# Side-chain requirements at an antibody interface with methylmalonyl-CoA mutase

The site considered here on methylmalonyl-CoA mutase posed a mixed chemical problem. Its helices exposed methionine, proline and leucine beside polar side chains, while an adjoining loop presented carboxylates and backbone groups. An antibody Fv had to cover the nonpolar surface while offering partners to the polar groups it shielded from water. All structures and binding outcomes described here were computed, not measured.

Target sequence: MASGRHVRIMIAKLGLDGHDRGAKVLASLLRAEGYEVIYLGLYNTPEMLIQSAIQEDVDMVGISFHSGEHLTLTPLVMQELHKQEADDLPVIIGGIIPPEDEEKLLEMGVSRVFRGSLAREVIEYLDDYFSTKGP

Starting Fv: VH: QVQLVQSGAEVKKPGASVKVSCKASGYFSREHYINWMRQAPGQGLEWMGWISFNNGATTYADKFQGRVTFTLDTSISTAYMELSRLRSDDTAVYYCARERPFLLLFKYWGQGTLVTVSS VL: DVVMTQSPLSLPVTLGQPASISCRSSQSLLRYGTFNFLHWYLQKPGQSPQLLIYLASNRESGVPDRFSGSGSGTDFTLKISRVEAEDVGVYYCMQGVNGTATFGQGTKLEIK

A model of the two together, with the target as the first chain:
């Protein structure tokens, strides 16, 4: 039985956050699980991120934060999604996220927040997300 | 292109309930909410609340709390609004609209469903 | 609870002349330092509402550039630089803070 979804995931860091080790490891582990991963790297703006995601026709965007910019930059990402008519594109966030900020990010329309999570938890979420996608 | 198609007009007696459907004609995302509004004849727009396609969470405007229920059937991309214990002042056109939570802005609207409540 | 107040409620305008609609909220709609959660809709006769301006000043795709929005905090304005016959209808401002929505009373624009 050959069954496969060619799910394309973009992983990036925004702003001046230079902590890329966790994002690179996650990208590698997702590829090992069969996901197509575009690692956009460091120092992206919200506009660059969304523009790239549309150009590459990705199914999801993951953003890794370690330097406390998540409450400042995430609203700009969500505004850009509307502006570019891509507001059906799911966004997940991970990295160093204070517990009190998770609900705020979810209220901004982030699909899931991973606070210090193991890569297995991210993989399980993605597998569930894309296995239950409707027609 | 997203279109929201609502169920047809209904005539109800006071004390009854009404259930209005709102179906996305194309594919919809789990990332979206369906909002419900109403507009009495000659009056302004009134927000009733929303339901999340992600997890089924709801928020109801205070005025409708206890009388309105929002539900989903995600397998057919359809949201429902049920209003109970109808009164004559519930006569209105009922609209659904799609949004993503952060912006709470309604780009895509259903065509409206007239509900008439008369004795 | 956020109260939205529009003025005027009735706005007769001569074709080709400017029009201006005011919207005031009982609380600041500014969030995250830069976003005013105030949107403008037009409901043409017999139609569903349509989005014109989002986040106070951003014109929605397909909306003519004679429409502009401005303001911040509690005071907002929609302007039409030259009114055309197709602009007839009821204009609503709407707030979207704190996961809830509230519409203004509406402003009926008519050609006199």
């Amino acid at each position: 039985m050959a069954s496969g979804r060619h799910v394309r995931i973009m992983i990036a860091k925004l702003g001046l956050d230079g902590h890329d080790r966790g994002a690179k490891v996650l990208a590698s582990l997702l590829r090992a699980e069969g996901y197509e991963v575009i690692y956009l790297g460091l120092y992206n703006t919200p506009e660059m991120l969304i523009q790239s995601a549309i150009q590459e026709d990705v199914d999801m965007v993951g953003i890794s934060f370690h330097s406390g910019e998540h409450l400042t930059l995430t609203p700009l990402v969500m505004q850009e999604l509307h502006k570019q008519e891509a507001d059906d594109l799911p966004v997940i966030i991970g990295g160093i996220i204070p517990p009190e900020d998770e609900e705020k990010l979810l209220e901004m329309g982030v699909s899931r927040v991973f606070r210090g999570s193991l890569a297995r938890e991210v993989i399980e979420y993605l597998d569930d997300y894309f296995s239950t996608k409707g027609p | 292109q997203v279109q929201l198609v609502q169920s047809g007009a209904e005539v109800k007696k006071p004390g009854a309930s009404v259930k209005v459907s709102c179906k996305a004609s194309g594919y919809f995302s789990r990332e979206h909410y369906i909002n419900w509004m109403r507009q009495a004849p000659g009056q302004g727009l009134e927000w009733m609340g929303w339901i999340s396609f992600n997890n089924g969470a709801t928020t109801y405007a205070d005025k409708f709390q206890g009388r309105v229920t929002f539900t989903l059937d995600t397998s057919i991309s359809t949201a429902y609004m049920e209003l109970s214990r109808l009164r004559s002042d519930d006569t209105a056109v009922y609209y659904c609209a799609r949004e993503r939570p952060f912006l709470l802005l309604f780009k895509y609207w259903g065509q409206g469903t007239l509900v008439t409540v008369s004795s | 609870d956020v109260v939205m107040t529009q003025s005027p409620l009735s706005l007769p305008v001569t074709l080709g002349q400017p029009a201006s609609i005011s919207c005031r909220s009982s609380q600041s709609l500014l969030r995250y330092g830069t976003f005013n959660f105030l949107h403008w809709y037009l409901q043409k006769p017999g139609q569903s509402p349509q989005l014109l301006i989002y986040l106070a000043s951003n014109r929605e795709s397909g909306v003519p550039d004679r429409f502009s929005g401005s303001g911040s905090g509690t005071d907002f304005t929609l302007k039409i630089s030259r009114v055309e016959a197709e602009d007839v209808g009821v204009y609503y401002c709407m707030q979207g803070v704190n996961g809830t929505a509230t519409f203004g009373q509406g402003t009926k624009l008519e050609i006199k």

Numbering is sequential along each chain, and binder residues are labelled heavy or light. Each mutant was ranked against the baseline, the best design at that point.

## The helical face

Consider first heavy L103F, in CDR-H3. It was predicted to help binding greatly. The leucine had rested against target H82, whereas the phenylalanine lay across P75, M78 and Q79, suggesting that a broad ring was better suited to covering this helix. Elsewhere, heavy R100 gained contact with target L81, and heavy R98 lost its salt bridge to target D87. This mutant became the baseline.

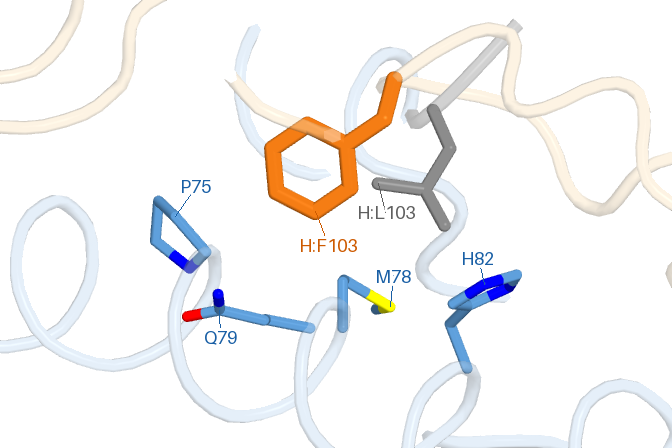
Heavy L103F, with the old side chain in gray, the new one in orange, and target P75, M78, Q79 and H82 in blue. In every panel, a dashed line is a polar contact in that particular model; the text counts only contacts that most of the models share.

The light F35Y mutant, in CDR-L1, bound far worse in the prediction. The phenylalanine had covered target P75, L76 and Q79, but with tyrosine the complex could not be modelled reliably. The added hydroxyl may have been costly to bury against this largely nonpolar patch.

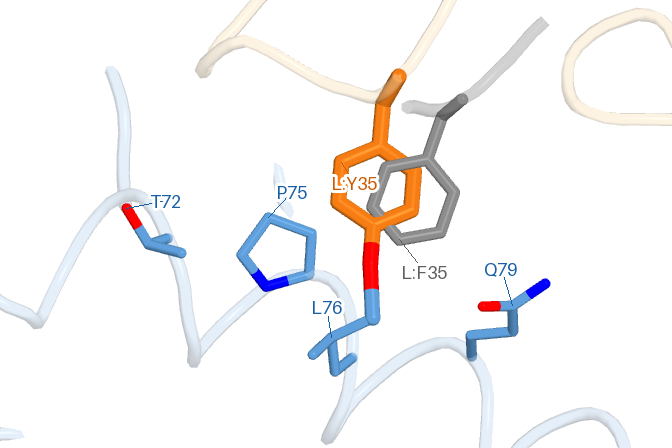
Light F35Y beside target T72, P75, L76 and Q79.

According to the model, light F35G probably impaired recognition severely. Again no dependable binding arrangement emerged. Glycine removed the ring that had met target P75, L76 and Q79, so the two mutations together suggested a need for bulk without added polarity. Light F35 was retained.

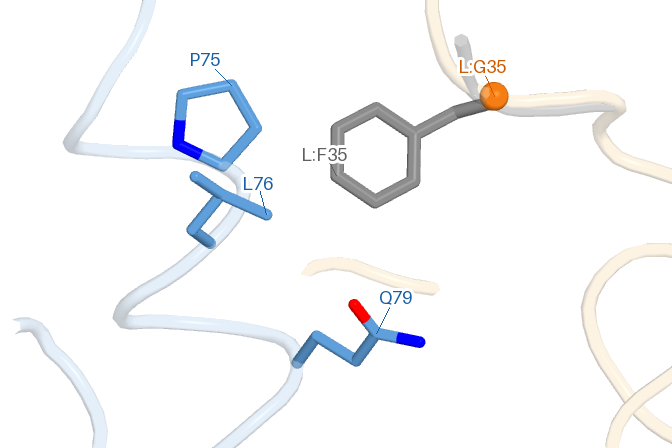
Light F35G laid onto the earlier design's pose, with target P75, L76 and Q79.

With heavy L105I, in CDR-H3, predicted binding improved relative to the baseline. Both isomers lay against target H82. Heavy S29 gained a hydrogen bond to the backbone of target D88, while heavy R100 lost contact with target M78. Branching closer to the main chain may have adjusted how the loops were seated. The mutation was carried forward.

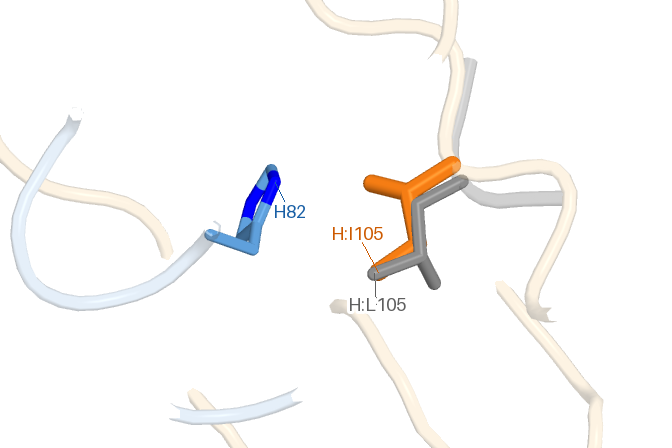
Heavy L105I next to target H82.

## Positions behind the contact surface

For light A101G, in CDR-L3, binding was expected to be far weaker than the baseline's. Neither residue touched the target consistently, yet heavy S29 lost its hydrogen bond to the target D88 backbone, and heavy K107 lost contact with target H82. Any effect appeared to be indirect, and the alanine was kept.

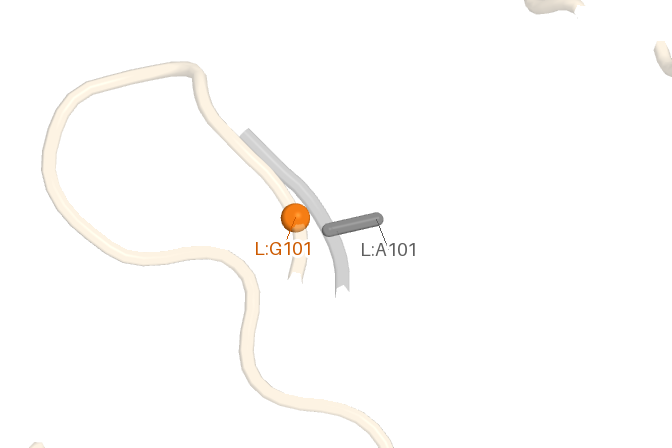
Light A101G, with no target residue close enough to be drawn.

The next mutation was heavy E99S, in CDR-H3. It was predicted to help binding. Neither glutamate nor serine made lasting contact with the target, so the contacts did not explain the gain. One possibility was that removing a negative charge eased the approach to the target's acidic loop. This mutant became the baseline.

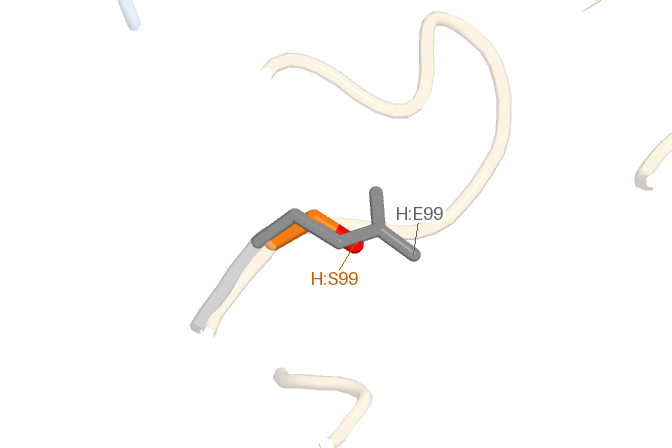
Heavy E99S, with no target residue near enough to appear.

## The acidic loop and the rim

The heavy K107Y mutant was computed to bind far worse. This CDR-H3 lysine had leaned on target H82 and formed a salt bridge with target E85, whereas the mutant could not be placed on the target with confidence. Tyrosine cannot supply the positive charge, which plausibly accounted for the loss. The lysine stayed.

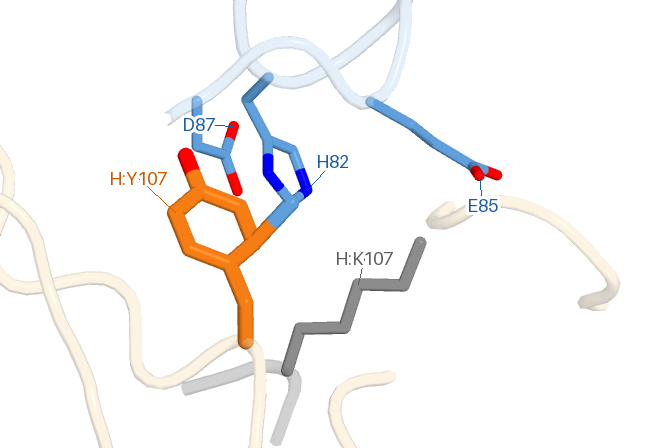
Heavy K107Y with target H82, E85 and D87.

In the model, light Y32H probably left recognition intact. The CDR-L1 tyrosine had rested on target P75 and M108, while the smaller, more polar histidine only grazed M108. Full coverage from this position therefore seemed dispensable. The baseline was unchanged.

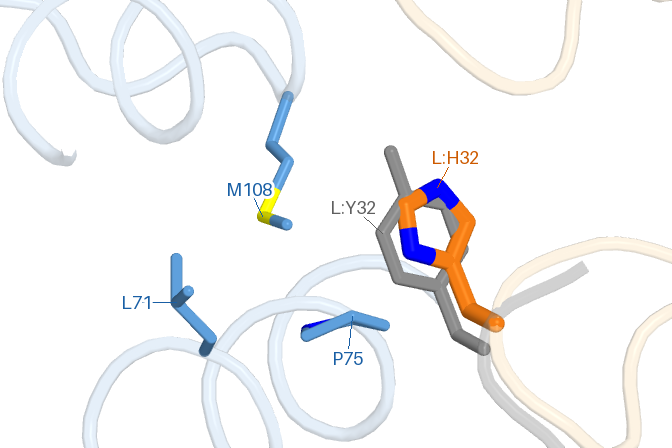
Light Y32H near target L71, P75 and M108.

With light Y32F, predicted binding remained at about the baseline level. Phenylalanine preserved the contacts with target P75 and M108, implying that the tyrosine hydroxyl contributed little. The mutation was not adopted.

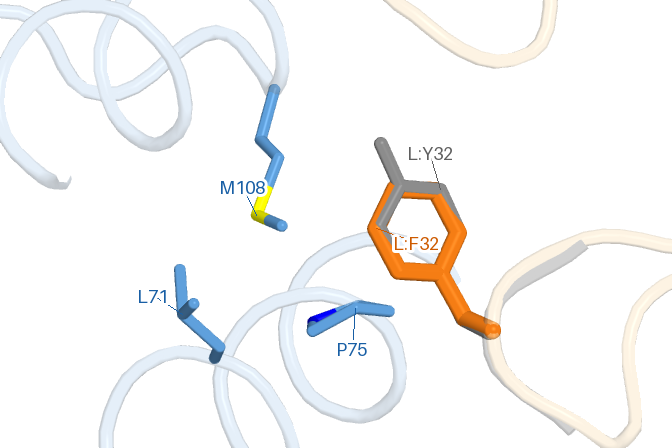
Light Y32F near target L71, P75 and M108.

For heavy H32S, in CDR-H1, binding was expected to be on par with the baseline's. The histidine had hydrogen-bonded to the backbone of target D87 and to D88, against which it also packed. Serine made no persistent contact, so those interactions apparently offered little net benefit, perhaps because water could replace them. The baseline kept its histidine.

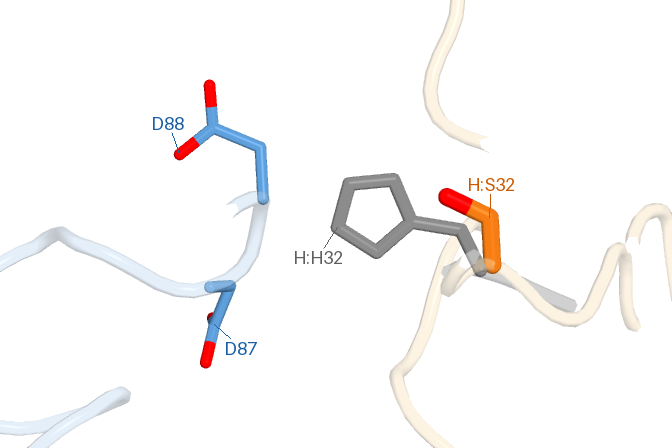
Heavy H32S beside target D87 and D88.

Light N58H altered CDR-L2. It was predicted to make little difference to binding. Asparagine had only brushed target Q79, whereas histidine formed a hydrogen bond with it. At the rim, such a bond may merely have repaid the cost of displacing water. The mutation was not carried forward.

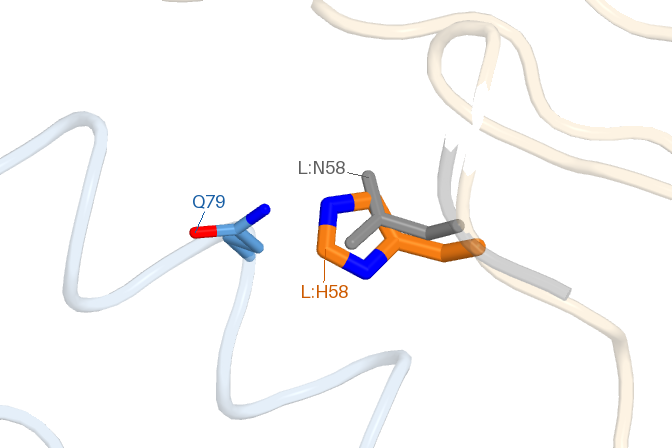
Light N58H next to target Q79.

## The apex of CDR-H3

The heavy P101D mutant was modelled as binding far worse. Proline had sat against target G109, and with aspartate no trustworthy pose was obtained. A carboxylate here may have been repelled by target E107 and nearby backbone carbonyls. The proline was retained.

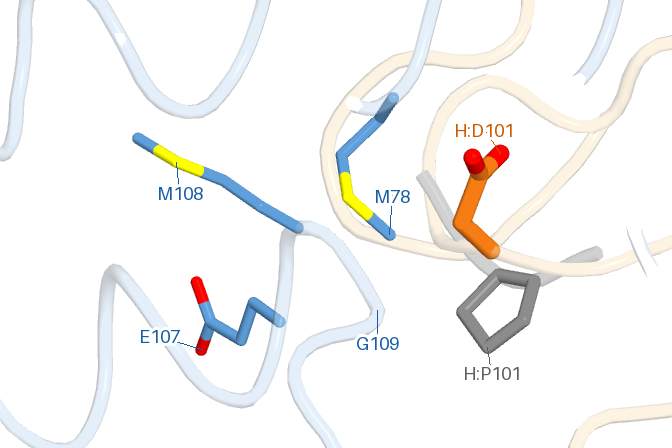
Heavy P101D with target M78, E107, M108 and G109.

According to the model, heavy P101R probably preserved recognition. Arginine maintained the contact with target G109 and also lay against E107, without a clear advantage, so the baseline stood. This tolerance suggested that the aspartate's penalty owed more to its negative charge than to the loss of proline's rigidity.

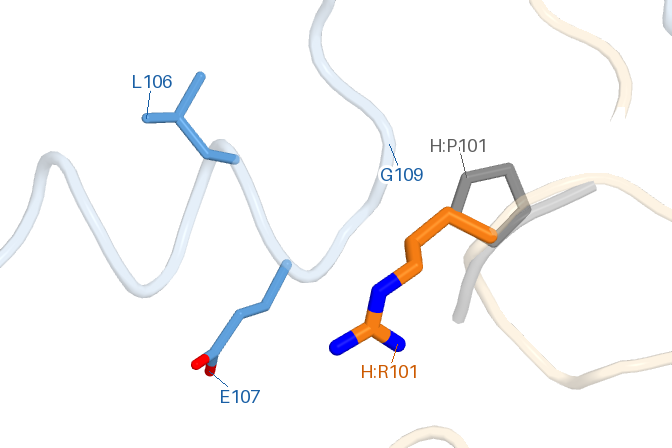
Heavy P101R with target L106, E107 and G109.

With heavy F103W, predicted binding deteriorated sharply relative to the baseline. In that baseline, the phenylalanine contacted target M78 and Q79. Tryptophan kept both, reached P75 and hydrogen-bonded to the backbone of M108. Its neighbours, however, were disturbed: heavy R100 lost its packing against target D87, heavy P101 left target G109, and heavy F102 exchanged target P75 for E107. The larger ring seemed to gain its contacts at the expense of the surrounding loop, and phenylalanine was kept.

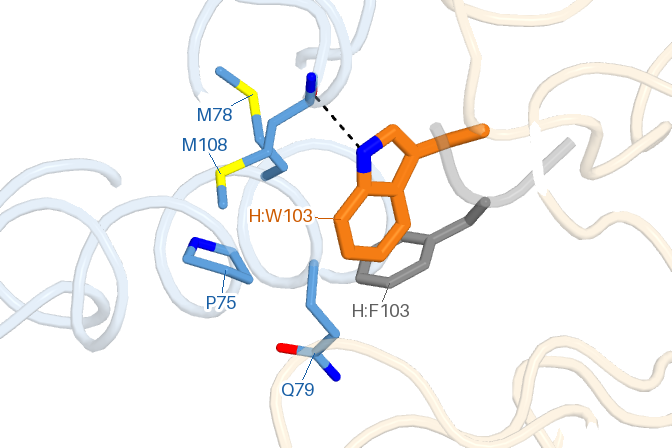
Heavy F103W among target P75, M78, Q79 and M108.

## The flanking loops CDR-H1 and CDR-L3

For heavy E31Q, binding was expected to be comparable to the baseline's. Like glutamate, glutamine lay against target P90 and hydrogen-bonded to S111 and Y129, suggesting that this role needed no charge. It also touched target D88, and heavy R30 gained a hydrogen bond to the target Y129 backbone. These additions brought no evident benefit, and the glutamate remained.

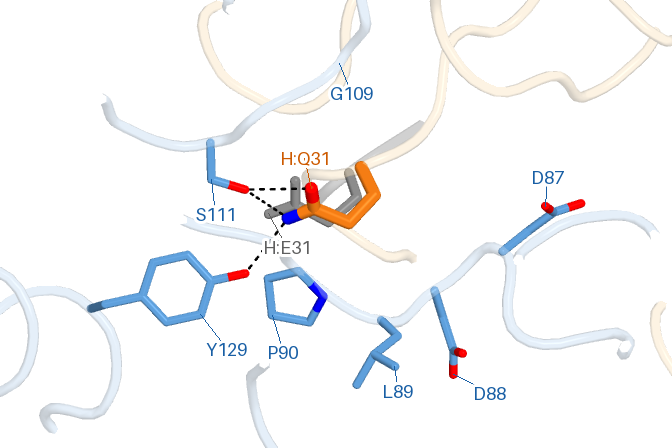
Heavy E31Q with target residues including D88, P90, S111 and Y129.

Light A101G was then examined again, on the baseline containing heavy S99. This time it was predicted to leave binding essentially unchanged, and it was not adopted. As before, neither residue made steady contact with the target. The two backgrounds differed only by heavy E99S, so the disagreement could have reflected coupling between the loops or variability in the prediction. The contacts did not settle the matter.

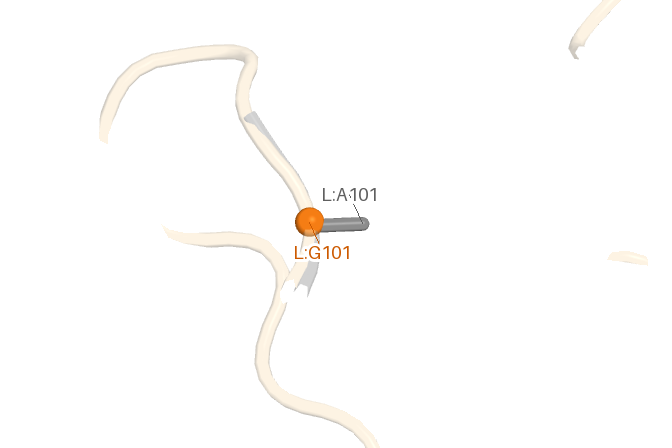
Light A101G, with no target residue within drawing range.

## The interface as a whole

The best design combined heavy E99S, L103F and L105I with the unaltered light chain. Its predicted binding was far better than that of the starting Fv, and its interface was modelled with confidence.

Final Fv: VH: QVQLVQSGAEVKKPGASVKVSCKASGYFSREHYINWMRQAPGQGLEWMGWISFNNGATTYADKFQGRVTFTLDTSISTAYMELSRLRSDDTAVYYCARSRPFFLIFKYWGQGTLVTVSS VL: DVVMTQSPLSLPVTLGQPASISCRSSQSLLRYGTFNFLHWYLQKPGQSPQLLIYLASNRESGVPDRFSGSGSGTDFTLKISRVEAEDVGVYYCMQGVNGTATFGQGTKLEIK

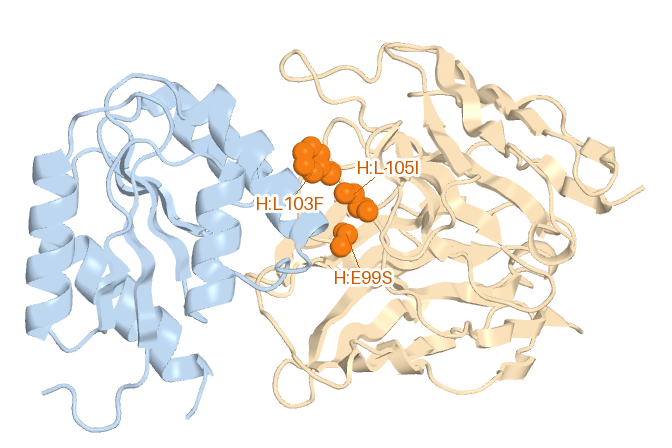
The whole final complex, with the target in pale blue, the binder in pale orange, and side chains that differ from the start as orange spheres.

The predictions favored aromatic cover of the target helix bearing P75, M78 and Q79, within narrow limits. Phenylalanine outranked leucine and tryptophan at heavy 103, and tyrosine and glycine at light 35. Beside target H82, isoleucine was preferred to leucine at heavy 105, and lysine at heavy 107 supplied a countercharge for target E85. Heavy F102 covered target P75, M78 and M108, and heavy R100 hydrogen-bonded to the target backbone at D87, L89 and G109. Both appeared central, although neither was tested by mutation.

Heavy 31 and 32 and light 32 and 58 tolerated the substitutions tried, and adding or removing hydrogen bonds there changed little. Overall, the predictions favored closely fitting nonpolar side chains against the helices, a retained positive charge beside the acidic loop, serine at heavy 99, and proline or arginine at heavy 101. They disfavored acidic residues at those last two positions, tyrosine at heavy 107, an oversized ring at heavy 103, and either adding a hydroxyl to the ring at light 35 or removing that ring.